# A nanobody against a Poribacteria MYM-type domain-containing protein

The target is the MYM-type domain-containing protein from a Poribacteria bacterium, possibly just one domain of it: MAQWEPISDALYATQIHHCDLCGKMLVRRLWRVEYDGKSLKFCDERCEATWFDYWLPRYGKAHGFTSDED

The starting nanobody, numbered sequentially along its chain, is: QVQLVESGGGSVQAGGSLRLSCAASGSTIDDYIMAWFRQAPGKGREGVAVILKKISFYDAVKGRFTISQDNAKNTLYLQMNSLKPEDTAMYYCAATSDISIFYRLWQTDYYDYWGQGTQVTVSS

Structure prediction before any mutation:
């Protein structure tokens, strides 16, 4: 399941979010994706697709992710 | 070892275009994450665009800049359109052979190889 989630700009909100693919700081909203028991955050659908189609098959196991589609 | 030399900088009026080039020697750039960073006076270096094997990422310049590479010429490009005075900076080409750590793409200390920079000045 994937969905857009707004990021709070409340005065006391101090959580900093980074894209789980590219590391860019996310400021207005994030693309949230649930996978392998983890809650992932992306810039958008393009970063999600790159993560699943390119990064995960090549590097996911070395970074603690289970590859479903090997 | 890869050596990087930028060119194509210069002065242009707002709304104009420039294409920056980064000529590489010593190694094939297709095996690297390649990036453009920029540094305005009094500021730190900030990431502009990153590319690995035709997968591109952008920061700060959405829709105006395009990163590309020509593997036959071993050259990285940055096409800059609709330039604004805020784009005035020294532009740097950078490379890393550690292609497994995508969450560091915007961190300057991730990149091992740097060019000398080329100045872009945009006047209003």
């Amino acid at each position: 399941m994937a969905q857009w989630e707004p990021i709070s700009d409340a005065l006391y909100a101090t959580q900093i979010h980074h894209c789980d693919l590219c590391g860019k700081m996310l400021v207005r909203r994030l693309w949230r994706v649930e996978y392998d028991g983890k809650s992932l955050k992306f810039c958008d659908e393009r970063c999600e697709a790159t993560w699943f189609d390119y990064w995960l098959p090549r590097y996911g196991k070395a970074h603690g992710f289970t590859s479903d589609e090997d | 070892q890869v050596q990087l030399v930028e060119s194509g900088g210069g002065s242009v009026q707002a709304g104009g275009s420039l294409r920056l080039s980064c000529a590489a020697s010593g190694s094939t750039i297709d095996d690297y994450i390649m990036a453009w960073f920029r540094q305005a006076p009094g500021k730190g270096r900030e990431g502009v665009a990153v590319i690995l094997k035709k997968i591109s990422f952008y920061d700060a310049v959405k829709g105006r800049f395009t990163i590309s590479q020509d593997n036959a010429k071993n050259t990285l490009y940055l096409q800059m359109n609709s330039l604004k005075p805020e784009d005035t900076a020294m532009y740097y080409c950078a490379a890393t052979s550690d292609i497994s750590i995508f969450y560091r793409l915007w961190q300057t200390d991730y990149y091992d190889y740097w060019g000398q920079g080329t100045q872009v000045t945009v006047s209003s």

All the structures and binding effects described here are computed predictions, and none has been measured.

## The target loop from C19 to K24

Is it true that F57L/Y103G would leave the starting nanobody's binding unaffected? No, binding is predicted to drop. The binder's F57, in CDR2, rests against target L21 and C22, while its Y103, in CDR3, forms a backbone-to-backbone hydrogen bond with L21. The mutant has no reliably modelled placement on the target. Leucine offers less surface than phenylalanine and glycine loosens a backbone, so either replacement could be responsible. The starting design remains the current lead.

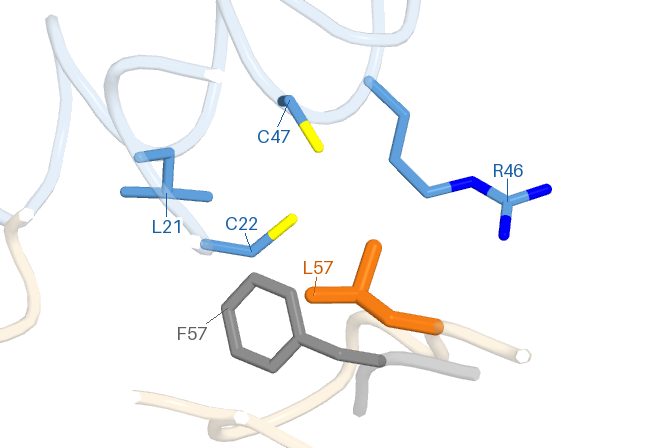
F57L is shown near target L21, C22, R46 and C47, with the old side chain gray, the new one orange and target residues blue. In every panel, a dashed line is a polar contact in that particular model; the text counts only contacts that most of the models share.

Suppose F57L/Y58L were present. Would the nanobody become a poorer binder? Yes, a much poorer one in the prediction, with no dependable bound structure. Besides shrinking F57, this mutant alters the binder's Y58, whose backbone hydrogen-bonds to target K24. Leucine has the same backbone groups, but losing two neighboring rings may change how CDR2 holds its shape.

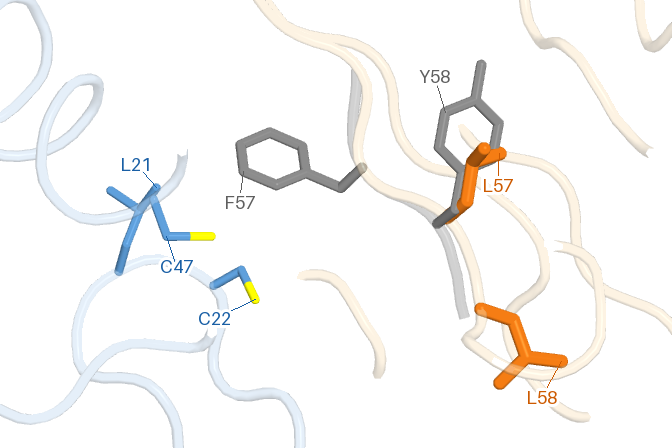
F57L/Y58L is laid onto the earlier design's pose, with target L21, C22 and C47.

What does I55V/Y103G do to binding? It is predicted to impair it. In the current lead, I55 of CDR2 lies against T50 and Y54 on a target helix, and valine is one carbon shorter. Glycine again replaces the residue whose backbone pairs with target L21. The mutant's placement is uncertain, and although both mutants containing Y103G lose ground, neither tests it alone.

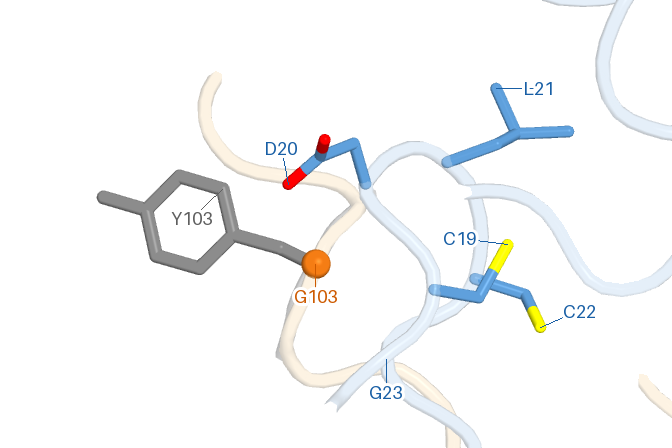
Y103G is shown beside target residues C19 to G23.

## Between the target's helices and loop

Is it true that L52M/D59Q would leave binding unaffected? Yes, predicted binding is essentially the same. In CDR2, M52 leans on target Y54 just as L52 does, a natural exchange between hydrophobic side chains. The binder's D59 sits against target K24, whereas Q59 only grazes it, which suggests that this contact is not critical. With nothing gained, the current lead stays.

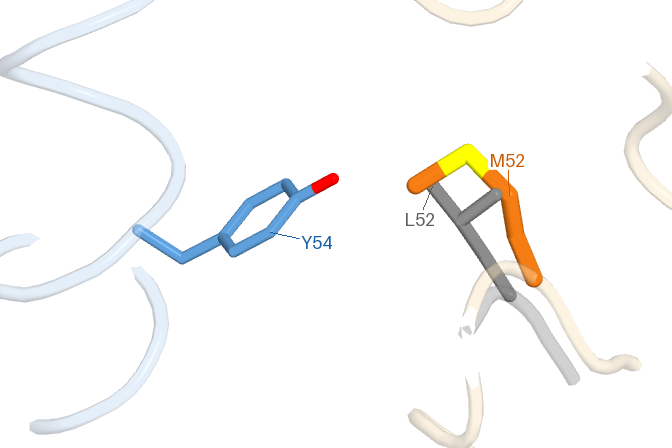
L52M is shown next to target Y54.

Suppose I55N/S100F were present. Would this make a poorer binder? Yes, a far poorer one by the prediction, and its position on the target is unresolved. Asparagine puts a polar amide where the binder's I55 covers target T50 and Y54. In CDR3, S100 hydrogen-bonds through its backbone to target W55 and rests on target Y59. A rigid phenyl ring may fit badly there, or the lost hydrophobic contact may be to blame.

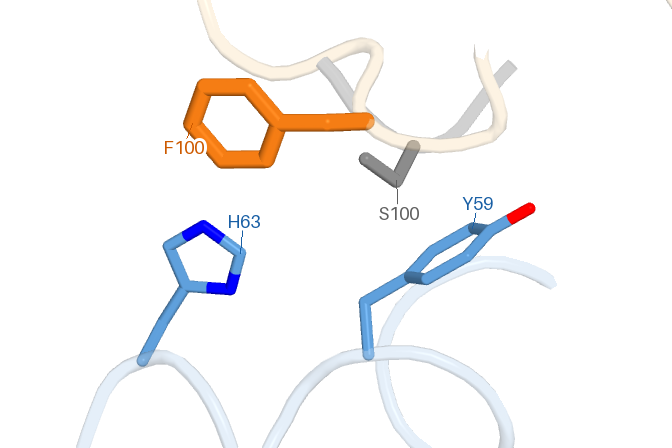
S100F is shown with target Y59 and H63.

What does K53R/F57Y do to binding? It lowers the predicted binding and leaves no trustworthy bound structure. The binder's K53 only brushes target Y54, and arginine keeps its charge. Tyrosine adds a hydroxyl to the ring that meets target L21 and C22. Burying that polar group could be costly, though the two replacements cannot be told apart.

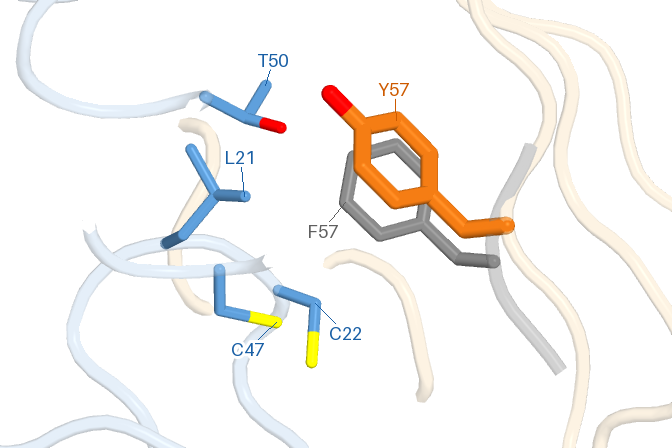
F57Y is shown among target L21, C22, C47 and T50.

Is it true that D59N/Y103V would leave binding unaffected? No, binding is predicted to rise. The binder's N59 stays against target K24 despite losing its charge. V103 keeps the backbone pairing with target L21 and adds a contact with target D20. Valine's branched side chain favors an extended backbone, which may suit this pairing, although N59 could share the credit. This mutant becomes the current lead.

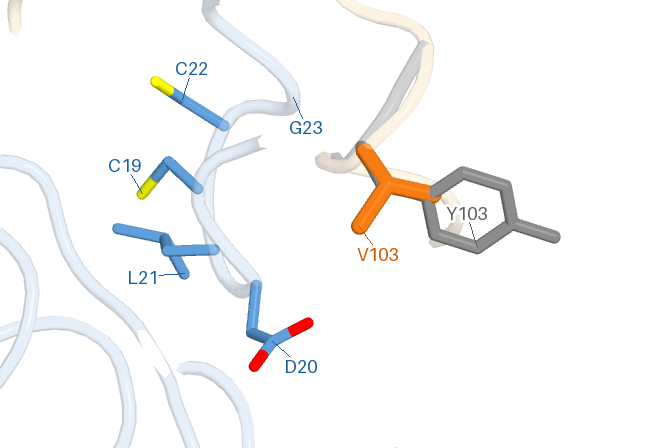
Y103V is shown alongside target C19 to G23, including D20 and L21.

Suppose L52H/S56D were added. Would the nanobody become a poorer binder? No, it is predicted to be a better one. The binder's S56 makes both backbone and side-chain hydrogen bonds to target R46. D56 retains the backbone bond and forms a salt bridge, pairing its negative carboxylate with the positive arginine. H52, meanwhile, has little of L52's contact with target Y54. The salt bridge is therefore the likelier source of the gain, and both replacements pass into the current lead.

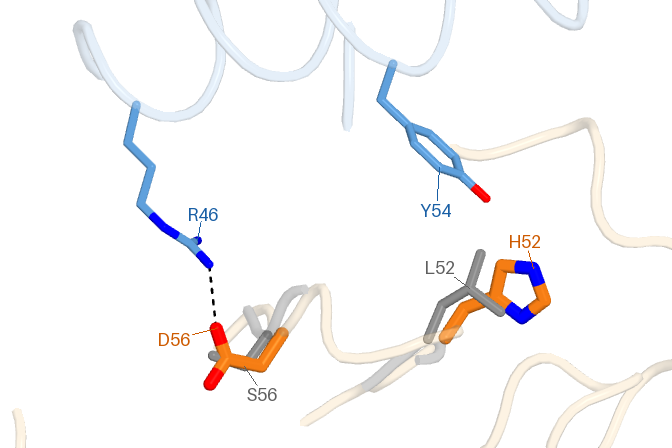
S56D and L52H are shown with target R46 and Y54.

## The CDR3 contacts and their CDR2 neighbors

What does S100G/V103A do to binding? It is predicted to impair it severely. Both backbone hydrogen bonds survive, from G100 to target W55 and from A103 to target L21. However, position 100 no longer rests on target Y59, and position 103 loses target D20. The binder's I99 now lies against that tyrosine, apparently without compensating. Backbone bonds alone seem insufficient: the side chains may be needed to fill space and steady CDR3.

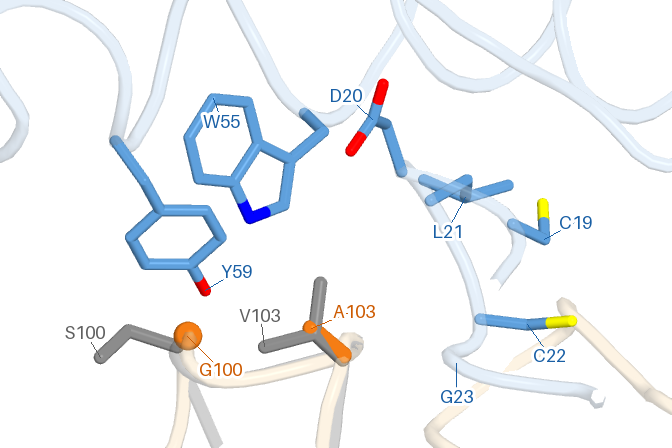
V103A and S100G are shown with target C19 to G23, W55 and Y59.

Is it true that F57W/L105H would leave binding unaffected? No, predicted binding falls sharply, and no convincing complex emerges. In the current lead, F57 and the CDR3 residue L105 both press on target C22, with F57 also touching L21. Tryptophan is bulkier and histidine more polar, so this mutant may crowd a snug hydrophobic patch or make it less favorable to bury.

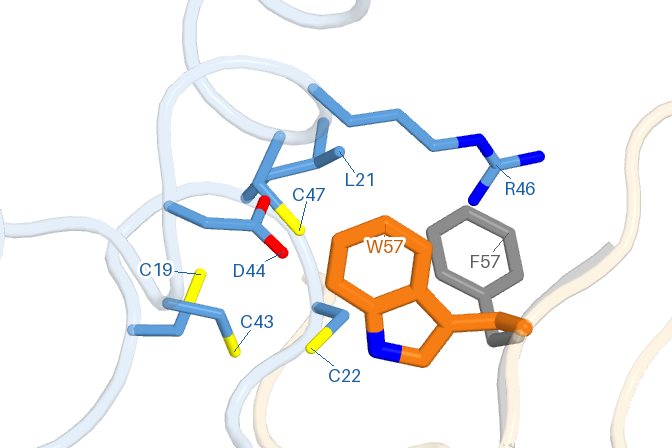
F57W is laid onto the earlier design's pose, near target L21, C22, C43, R46 and C47.

Suppose I55E/W106Y were present. Would this be a poorer binder? Yes, the prediction is much poorer, with no settled placement. Glutamate brings a charge to the binder's hydrophobic contact with target T50 and Y54. In CDR3, W106 hydrogen-bonds to the backbone of target C22 and lies along K24. Tyrosine can also donate a hydrogen bond, but from a different position, so it may miss that backbone.

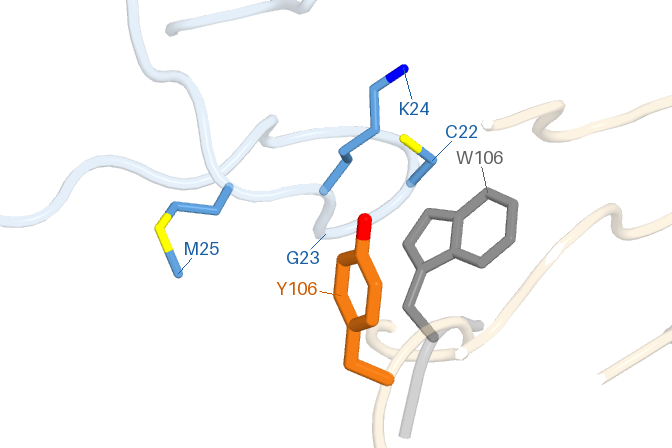
W106Y is laid onto the earlier design's pose, beside target C22, G23, K24 and M25.

What does Y58Q/W106Y do to binding? It greatly weakens predicted binding, and the complex cannot be modelled with confidence. Both binder positions address target K24, Y58 through a backbone hydrogen bond and W106 through packing. Removing one ring and shrinking the other may undermine the hold on this end of the target loop.

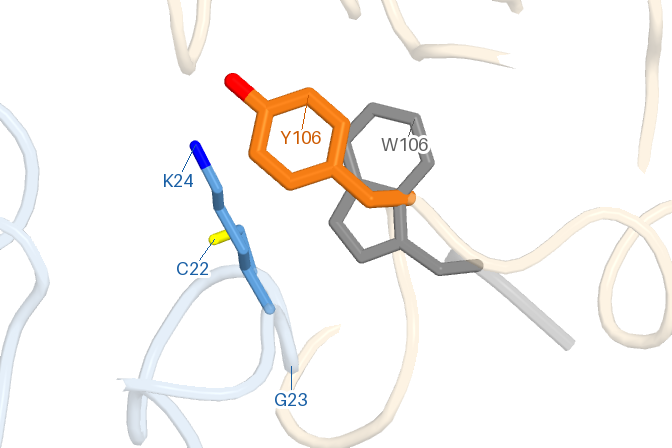
W106Y is shown with target C22, G23 and K24.

Is it true that F57G/I99Y would leave binding unaffected? No, a large drop is predicted, and the mutant's placement is unclear. Glycine removes the whole side chain covering target L21 and C22, which would leave a gap and make CDR2 more flexible. The binder's I99 hardly reaches target Y59 in the current lead, and a tyrosine there brings no rescue.

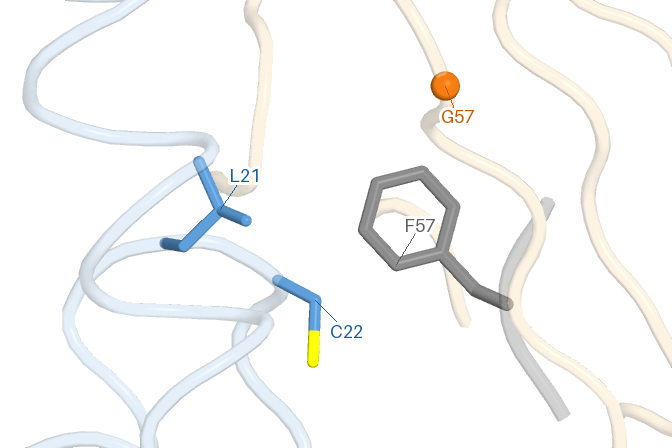
F57G is laid onto the earlier design's pose, opposite target L21 and C22.

Suppose I55M/L105F were present. Would the nanobody become a poorer binder? Yes, a far poorer one as computed, without a reliable bound structure. Both replacements remain hydrophobic, yet methionine gives up isoleucine's branching against target T50 and Y54, and phenylalanine is larger and flatter than the leucine on target C22. Shape appears to matter at one or both positions.

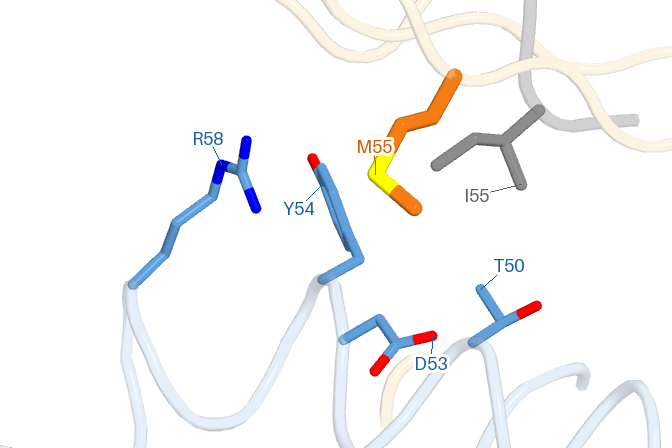
I55M is shown near target T50, D53, Y54 and R58.

What does F57M/W106Y do to binding? It is expected to impair it badly, again leaving the placement in doubt. A flexible methionine replaces the binder's flat ring on target L21 and C22, while tyrosine replaces the indole that bonds to the C22 backbone. Every mutant containing W106Y fares this poorly, which casts suspicion on it, but each also changes another contact residue.

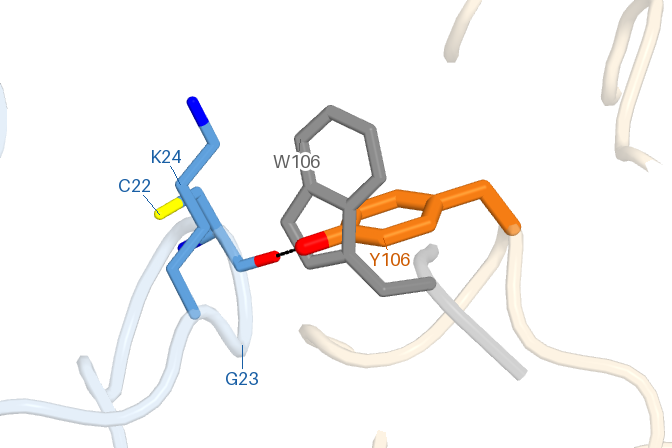
W106Y is shown against the target stretch from C22 to K24.

Is it true that F57Y/V103E would leave binding unaffected? No, predicted binding drops steeply, and no credible complex is found. The extra hydroxyl returns beside target L21 and C22. Glutamate, in turn, puts a negative charge where the binder's V103 touches target D20, itself negative. Repulsion is a plausible contributor, though unproven.

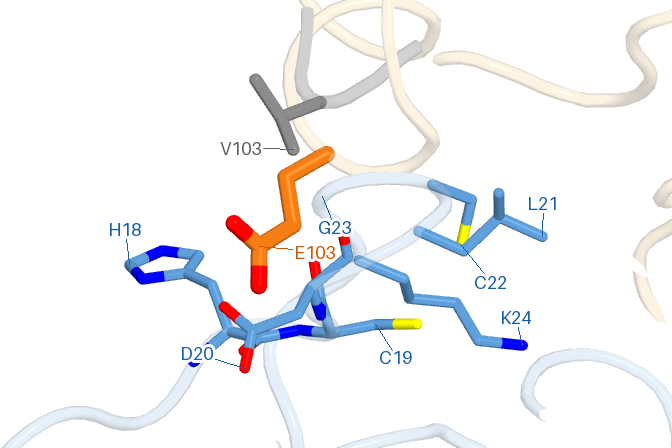
V103E is laid onto the earlier design's pose, along target H18 to K24.

## Around the target's W55 and Y59

Suppose Y58F/S100T were present. Would this make a poorer binder? Yes, a much poorer one in the prediction, with an uncertain bound structure. The binder loses only a hydroxyl at position 58 and gains only a methyl at position 100. Their hydrogen bonds to target K24 and W55 use the binder's backbone and could in principle persist, so the contacts do not explain so large a loss.

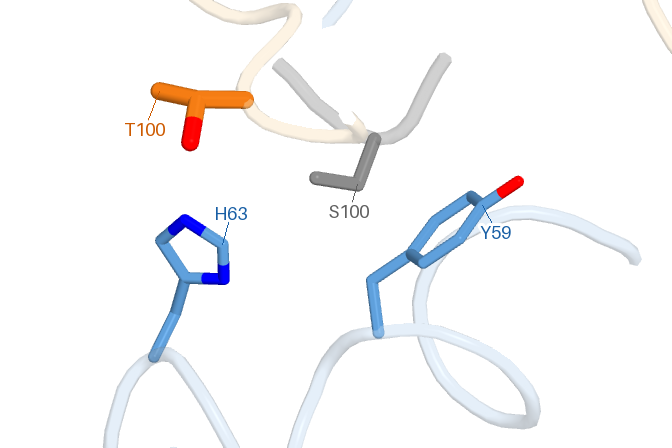
S100T is shown near target Y59 and H63.

What does F57T/S100A do to binding? It is predicted to weaken it greatly, and the mutant finds no dependable placement. Threonine is too small and polar to reproduce F57's cover of target L21 and C22, while alanine trims the serine that meets target Y59. Since every mutant that alters F57 loses ground, the missing ring is a reasonable suspect.

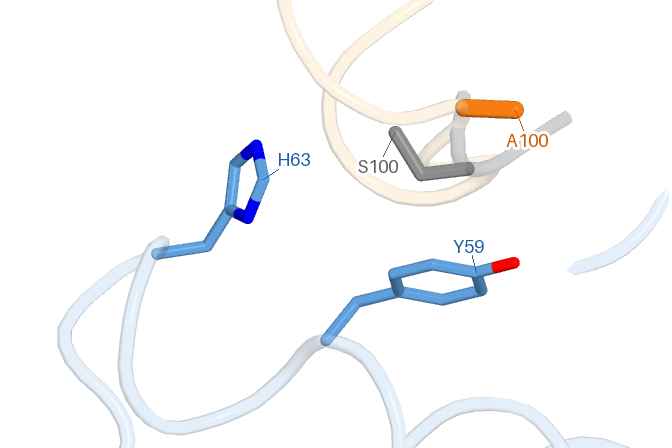
S100A is shown with target Y59 and H63.

Is it true that S100E/Y110F would leave binding unaffected? No, binding is predicted to rise. The binder's E100 keeps serine's backbone hydrogen bond to target W55 and its contact with target Y59. Position 110, in CDR3, makes no lasting target contact as either tyrosine or phenylalanine. The contacts thus leave the gain unexplained, and neither replacement can claim it alone. This mutant becomes the current lead.

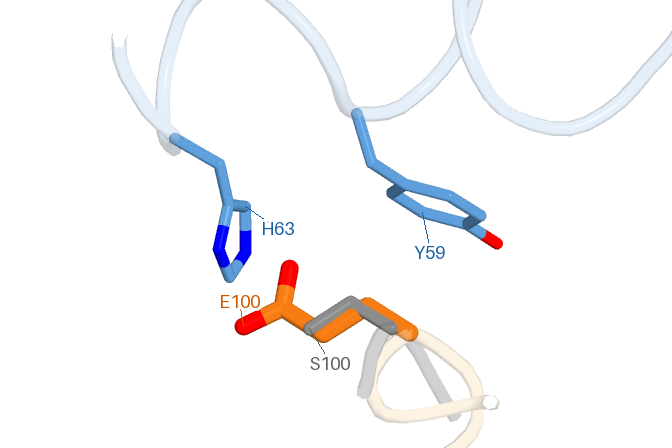
S100E is shown beside target Y59 and H63.

## What the target asks of a binder

The best design overall carries L52H/S56D/D59N/S100E/Y103V/Y110F. It has a confidently modelled interface and is predicted to bind far better than the starting nanobody.

Its sequence is: QVQLVESGGGSVQAGGSLRLSCAASGSTIDDYIMAWFRQAPGKGREGVAVIHKKIDFYNAVKGRFTISQDNAKNTLYLQMNSLKPEDTAMYYCAATSDIEIFVRLWQTDFYDYWGQGTQVTVSS

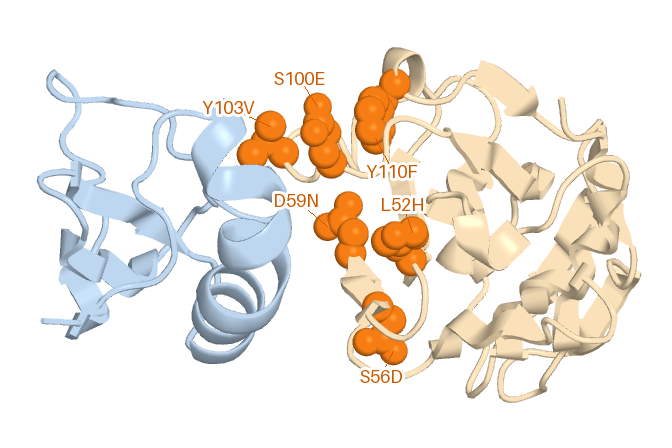
The whole final complex is shown with the target pale blue, the binder pale orange and the side chains that differ from the start as orange spheres.

The predictions favor a closely fitted hydrophobic core around target L21 and C22, supplied by the binder's F57, F102 and L105. F102, which no mutant alters, also reaches target Y54 and W55, while the binder's I55 covers target T50 and Y54. The binder's Y58 and W106 hold the end of the target loop through hydrogen bonds to K24 and the C22 backbone, and both are best kept as they are.

Around that core, the predictions favor aspartate at binder position 56 to pair with target R46, and valine at 103 to touch target D20 while its backbone bonds to L21. At position 100, glutamate or serine supports the contacts with target W55 and Y59. Binder positions 52 and 59 appear more forgiving.

The predictions argue against resizing or adding polarity to the binder's core residues, placing a negative charge beside target D20, or cutting positions 100 and 103 back to glycine or alanine. Because every replacement is tested with a partner, these preferences are inferences from pairs.